# Fitting a nanobody to ribosomal protein eL30

The surface this nanobody covers is a patch of helices and an adjoining loop, where hydrophobic side chains lie among charged ones. It belongs to the large ribosomal subunit protein eL30 from Ascaridoidea. Every structure and binding outcome here is a prediction from a modeled interface, not a measurement.

Target sequence: MVMSESSLFLFLLRFQKKSAENINARLAMVMKSGKYCLGYKQTLKTLRAGKARLVIIANNTPPLRKSEIEYYAMLAKAGVHHYNGNNIELGTACGKLFRVCTMSIIDPGDSDIIRSMPSESA

Starting nanobody: QVQLQESGGGLEQPGGSLRLSCATSGVIDGILLVGWYRQAPGKQRELVATFFSSGNRLYADFVEGRFTISRDNAKNTVYLQMNGLRPEDTAVYYCHAARDSGEPDDLNHYWGQGTQVTVSS

Here is the predicted structure of the unmutated complex.
Amino acid sequence: MVMSESSLFLFLLRFQKKSAENINARLAMVMKSGKYCLGYKQTLKTLRAGKARLVIIANNTPPLRKSEIEYYAMLAKAGVHHYNGNNIELGTACGKLFRVCTMSIIDPGDSDIIRSMPSESA
Amino acid sequence: QVQLQESGGGLEQPGGSLRLSCATSGVIDGILLVGWYRQAPGKQRELVATFFSSGNRLYADFVEGRFTISRDNAKNTVYLQMNGLRPEDTAVYYCHAARDSGEPDDLNHYWGQGTQVTVSS
């Protein structure tokens, strides 16, 4: 099947949008049925204790803090997802009225968020 | 100060449709999201849907594909198209906006007055 460049671009854009909407829905399910911690200090604590399976980092997290979380996640063999939104947007995706710059998922519950993470390149 | 003006609520039959509107005015630069919460009698206010400034959308699980949130930038208005209405959707629906002042701990939340949606035979 032959697709024009314009058609391919629109298809890829739709796919990216659907992926982003899926992460928000998956986070909402974690908040409903899973175990998690919100905030920088709690996220580090869960990584150091080996409890965190996935960490989510908002796109306005200070670079030093982001690098620190990435390092501890690597040591703990936890996944890292860079949320395509700032800490207000991530907080809202978690159903909260406060900012969330980082969070950890200990148990995804009914969410497929861990299975669905785009770490498939490795 | 952000001002939110809601409209479109009313009485509808199960399976019917309504479209809620939320116009934003006042200090609108820095708004990161506009969305909808609802509150049924005796229940806590719960998120229904949010339209992020990035263009991403968030829906609560109970929406189950029945509601669609959209934005008209020319009118500074966010819409909630509600299809397949059920009696459990009966609630006061509040428009919500969050504005970022740029300060790390400074977050402003704004709420509309609420519009009643009633779904009954």

Numbering runs sequentially along each chain, not by an antibody scheme. Initially, the binder's CDR1 and CDR2 loops cover the target helix bearing Ile88, Glu89 and Thr92, while CDR3 reaches the target loop at Leu97 and Arg99.

## 1. Position 109

The first candidate, with valine in place of His109 in CDR3, is predicted to be strongly affinity-enhancing. Histidine rests against target Leu97 and hydrogen-bonds to its backbone, whereas valine only grazes it.

The gain may come from the interface resettling: binder Tyr37 now meets Leu97 and binder Asn56 hydrogen-bonds to target Glu89, although other contacts go, including a salt bridge to target Glu21. This becomes the best design so far.

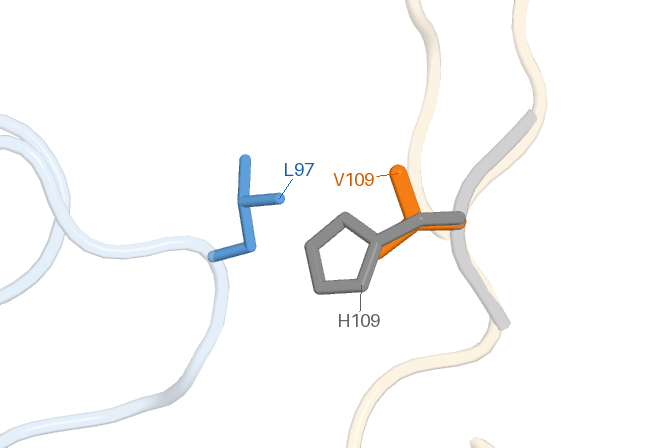
Valine (orange) in place of His109 (gray) beside target Leu97 (blue), with the old binder laid onto the new pose. The close-ups each come from a single predicted structure, whose polar contacts are dashed; a bond that most other predictions lack is treated as absent in the text.

## 2. Positions 32, 52 and 56

Computed against the best design so far, alanine in place of Leu32, tryptophan in place of Phe52 and threonine in place of Asn56 are together strongly negative for binding. The original residues cover target Ile88, Glu89 and Thr92. The candidate has no reliable pose, so the damage cannot be traced to one substitution.

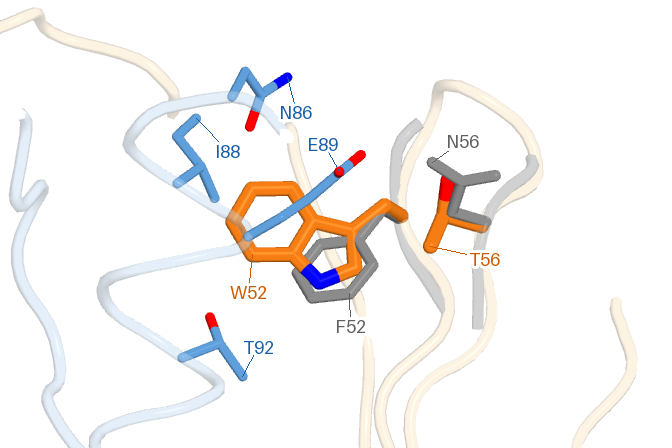
Tryptophan at 52 and threonine at 56, overlaid on the earlier pose near target Ile88, Glu89 and Thr92.

## 3. Position 106

Arginine in place of Asp106 in CDR3 makes predicted binding stronger. Neither residue keeps a steady hold on the target, and binder Trp111 loses touch with target Leu97, so the contacts do not explain the gain. Arg106 is carried forward.

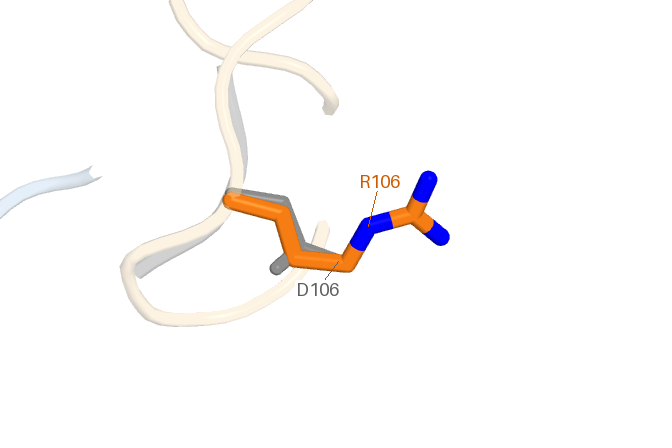
Arginine in place of Asp106, with no target residue near enough to draw.

## 4. Position 107

With tyrosine in place of Leu107 in CDR3, predicted binding falls. Leucine nestles against the target's hydrophobic Ile88, Leu97 and Phe98. Tyrosine leaves Ile88 to lie along Leu97, Phe98 and Arg99, hydrogen-bonding to that loop's backbone. Binder Arg106 gains a bond to Arg99 while binder Asp105 loses one. Here the trade apparently does not pay, and leucine stays.

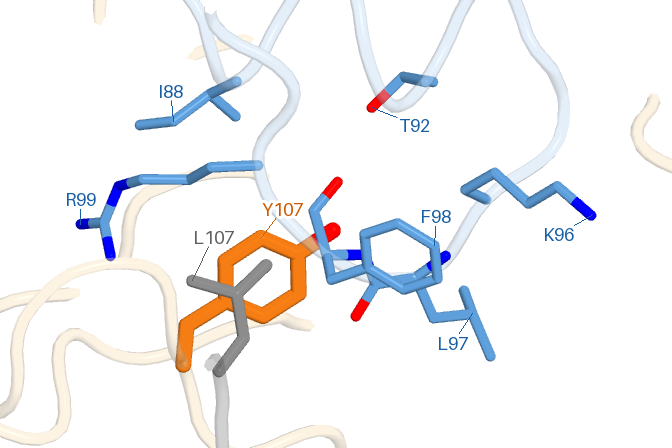
Tyrosine in place of Leu107 among target Ile88, Leu97, Phe98 and Arg99.

## 5. Positions 32, 58 and 109

The modeled outcome of aspartate in place of Leu32, phenylalanine in place of Leu58 and asparagine in place of Val109 is a loss in target engagement. Phenylalanine adds contact with target Asn24, and asparagine swaps packing against target Leu97 for a bond to its backbone. Aspartate sets a charge against the target's nonpolar Ile88, a plausible cost that this candidate does not isolate.

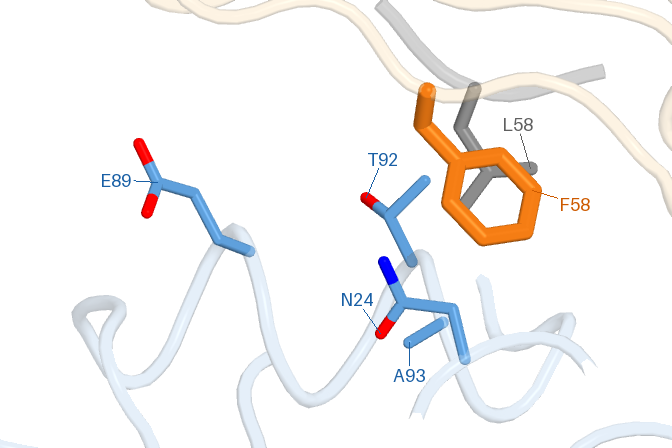
Phenylalanine in place of Leu58 near target Asn24, Thr92 and Ala93.

## 6. Positions 58, 98 and 107

In the modeled complex, tyrosine in place of Leu58, glycine in place of Ala98 and tyrosine in place of Leu107 together enhance affinity. Tyr58, in CDR2, keeps leucine's contacts with target Thr92 and Ala93 and extends to Asn24. Tyr107 again lies along the target loop, and binder Glu103 and Arg106 gain backbone hydrogen bonds to target Arg99.

Binder position 98 makes no steady contact either way, but a flexible glycine might help CDR3 accommodate the tyrosine that hurt on its own. All three substitutions are kept.

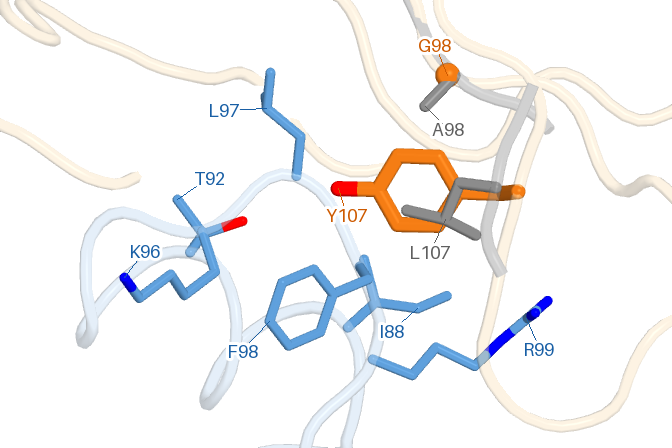
Tyrosine at binder position 107 and glycine at 98, with target Ile88, Leu97, Phe98 and Arg99.

## 7. Position 54

Glycine in place of Ser54 in CDR2 is classed by the prediction as strongly affinity-reducing. Serine hydrogen-bonds to target Glu89, and without it no dependable pose emerges. Losing the hydroxyl, loosening the loop, or both could be responsible.

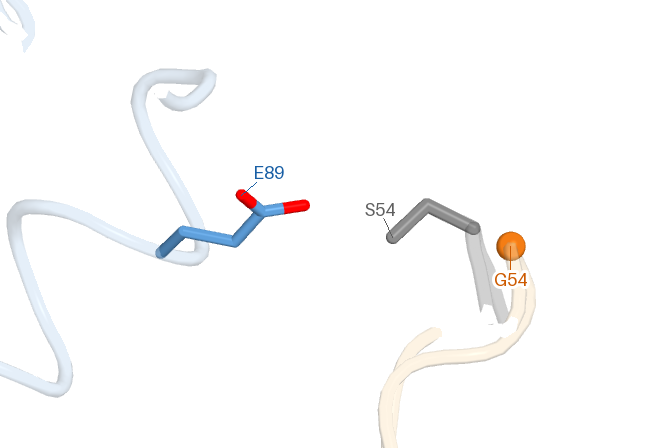
Glycine in place of Ser54, overlaid on the earlier pose beside target Glu89.

## 8. Position 107

Computed against the best design so far, leucine in place of Tyr107 is strongly negative for binding. Leucine regains target Ile88 and keeps Phe98 but gives up Leu97 and Arg99, and binder Glu103 loses its bond to Arg99. The preference in candidate 4 has reversed, which suggests it depends on what occupies binder positions 58 and 98.

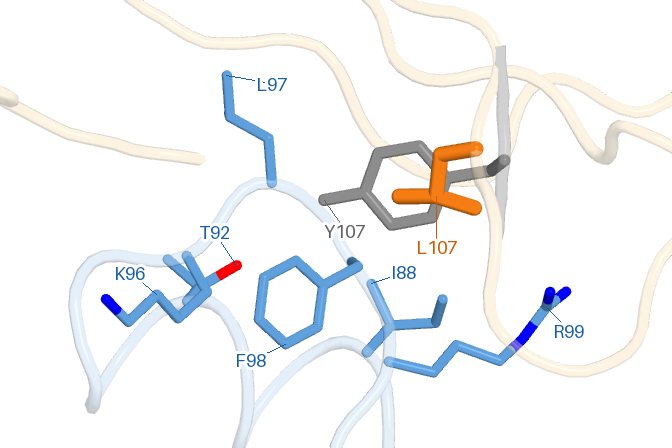
Leucine in place of Tyr107 among target Ile88, Leu97, Phe98 and Arg99.

## 9. Positions 100, 105 and 107

Tryptophan in place of Asp100, glutamine in place of Asp105 and serine in place of Tyr107 make predicted binding much weaker. The original residues all hold target Arg99, through a salt bridge, a backbone bond and packing, respectively. The candidate cannot be placed with confidence, perhaps because it removes the complementary charge and the ring together.

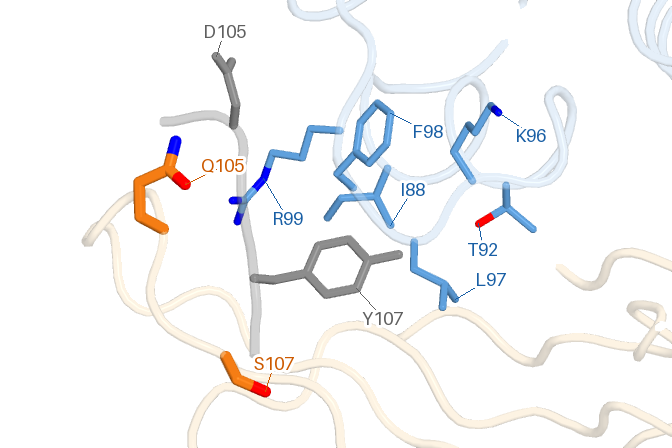
Serine at 107 and glutamine at 105, overlaid on the earlier pose near target Leu97, Phe98 and Arg99.

## 10. Positions 103, 107 and 109

With arginine in place of Glu103, leucine in place of Tyr107 and asparagine in place of Val109, predicted binding falls. Arg103 only brushes the like-charged target Arg99, where glutamate made a backbone bond, and Leu107 again shifts toward target Ile88. Asn109 adds a bond to the backbone of target Leu97, apparently too little to compensate.

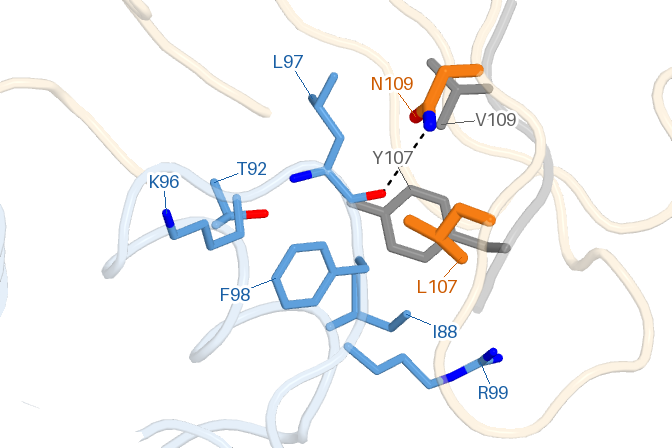
Leucine at 107 and asparagine at 109 near target Ile88, Leu97 and Phe98.

## 11. Positions 58, 104 and 109

The expected outcome of leucine in place of Tyr58, glycine in place of Pro104 and asparagine in place of Val109 is essentially no change in engagement. Contact with target Asn24 goes, Gly104 bonds to target Arg99 as Glu103 lets go, and Asn109 bonds to the backbone of target Leu97. Gains and losses may cancel, and the best design so far stands.

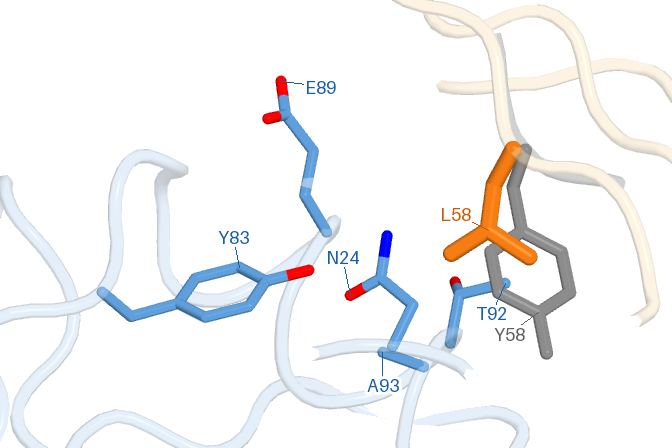
Leucine in place of Tyr58 near target Asn24, Thr92 and Ala93.

## 12. Position 105

In the modeled complex, glutamate in place of Asp105 is affinity-neutral. Both bond to target Arg99 backbone to backbone, a link that should care little about side-chain length. Aspartate stays.

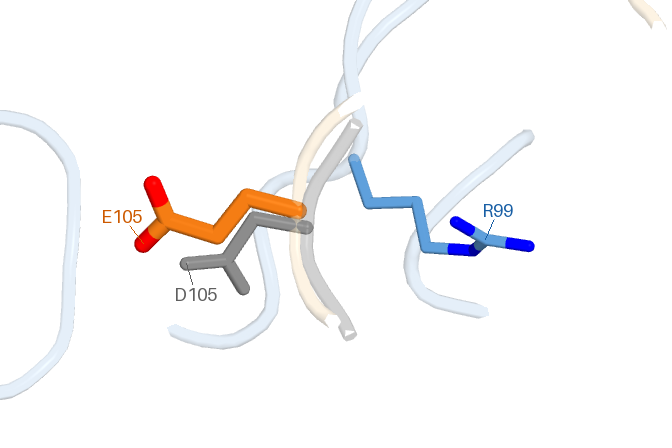
Glutamate in place of Asp105 beside target Arg99.

## 13. Positions 32, 52 and 105

The candidate with phenylalanine in place of Leu32, tryptophan in place of Phe52 and asparagine in place of Asp105 is predicted to be strongly affinity-reducing. It yields no trustworthy pose. Leu32 and Phe52 both lean on target Ile88, so larger rings may crowd that helix, whereas asparagine could in principle keep the backbone bond to target Arg99.

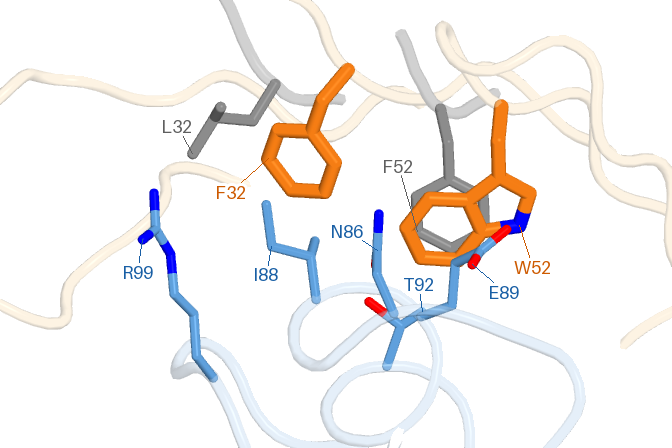
Tryptophan at 52 and phenylalanine at 32 near target Ile88, Glu89 and Thr92.

## 14. Position 107

Computed against the best design so far, arginine in place of Tyr107 is strongly negative for binding. The pose becomes uncertain. Arginine removes the ring lying along target Leu97, Phe98 and Arg99, and its positive charge may repel Arg99.

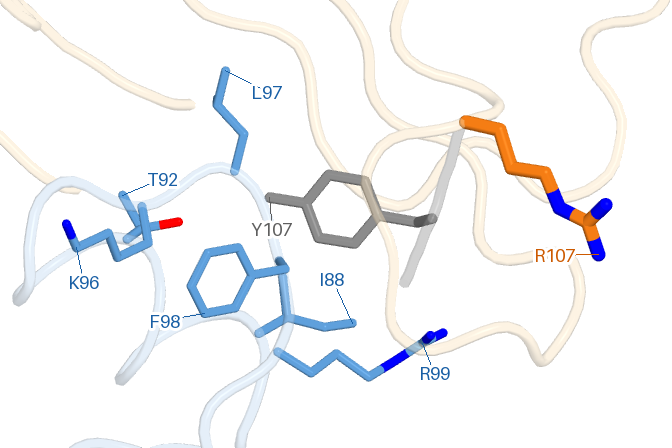
Arginine in place of Tyr107, overlaid on the earlier pose near target Leu97, Phe98 and Arg99.

## 15. Position 56

Tryptophan in place of Asn56 in CDR2 makes predicted binding much weaker. Asparagine's compact amide sits against target Glu89 and hydrogen-bonds to it. A bulky indole probably cannot reproduce that fit, though there is no convincing pose to confirm this.

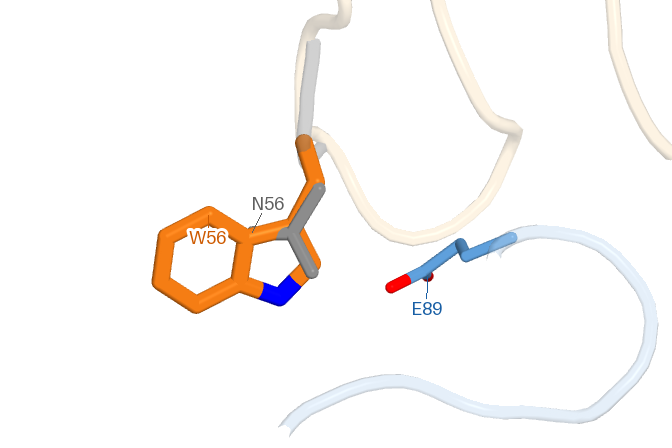
Tryptophan in place of Asn56, overlaid on the earlier pose beside target Glu89.

## 16. Positions 32, 58 and 105

With alanine in place of Leu32, tryptophan in place of Tyr58 and glycine in place of Asp105, predicted binding falls sharply. No clear pose is found. Alanine may be too short for target Ile88, tryptophan too broad beside target Thr92 and Ala93, or glycine too flexible next to target Arg99.

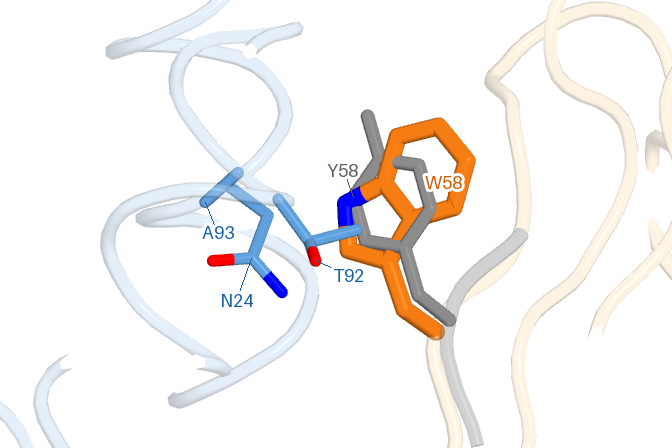
Tryptophan in place of Tyr58 near target Asn24, Thr92 and Ala93.

## 17. Position 105

The computed outcome of tyrosine in place of Asp105 is no real change in engagement. The backbone bond to target Arg99 survives even this switch from acid to aromatic ring, suggesting that the side chain matters little. The substitution is not kept.

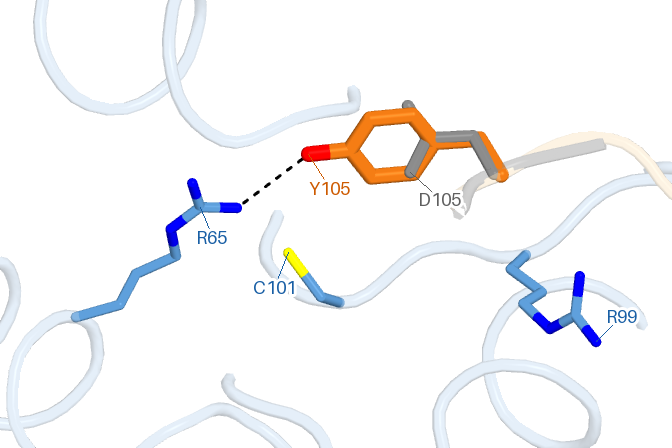
Tyrosine in place of Asp105 near target Arg65, Arg99 and Cys101.

## What eL30 wants from a binder

Candidate 6 is the overall best and is predicted to bind far better than the start. It carries Tyr58, Gly98, Arg106, Tyr107 and Val109.

Final nanobody: QVQLQESGGGLEQPGGSLRLSCATSGVIDGILLVGWYRQAPGKQRELVATFFSSGNRYYADFVEGRFTISRDNAKNTVYLQMNGLRPEDTAVYYCHAGRDSGEPDRYNVYWGQGTQVTVSS

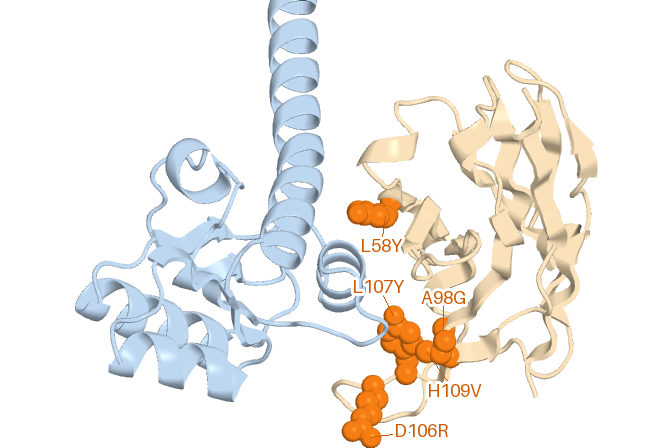
The final complex, with the target pale blue, the binder pale orange and the side chains that differ from the start as orange spheres.

Along the target helix, the predictions favor small polar side chains, binder Ser54 and Asn56, as hydrogen-bond partners for target Glu89. Glycine at 54 and tryptophan at 56 are each costly. They also favor keeping binder Leu32 and Phe52 over target Ile88, and tyrosine or perhaps leucine at 58 over target Thr92 and Ala93. Every candidate with tryptophan at 52 or 58, or a replacement at 32, fares worse, though always alongside other substitutions.

At the target loop, the predictions prefer valine to histidine at binder position 109, beside target Leu97. With binder Tyr58 and Gly98 present, position 107 wants tyrosine, and leucine or arginine there should be avoided. Target Arg99 is held by a salt bridge from binder Asp100 and by backbone hydrogen bonds with CDR3, so an acid at 100 looks worth keeping, while 105 accepts quite different side chains. Arginine is favored over aspartate at 106, for reasons the contacts leave open.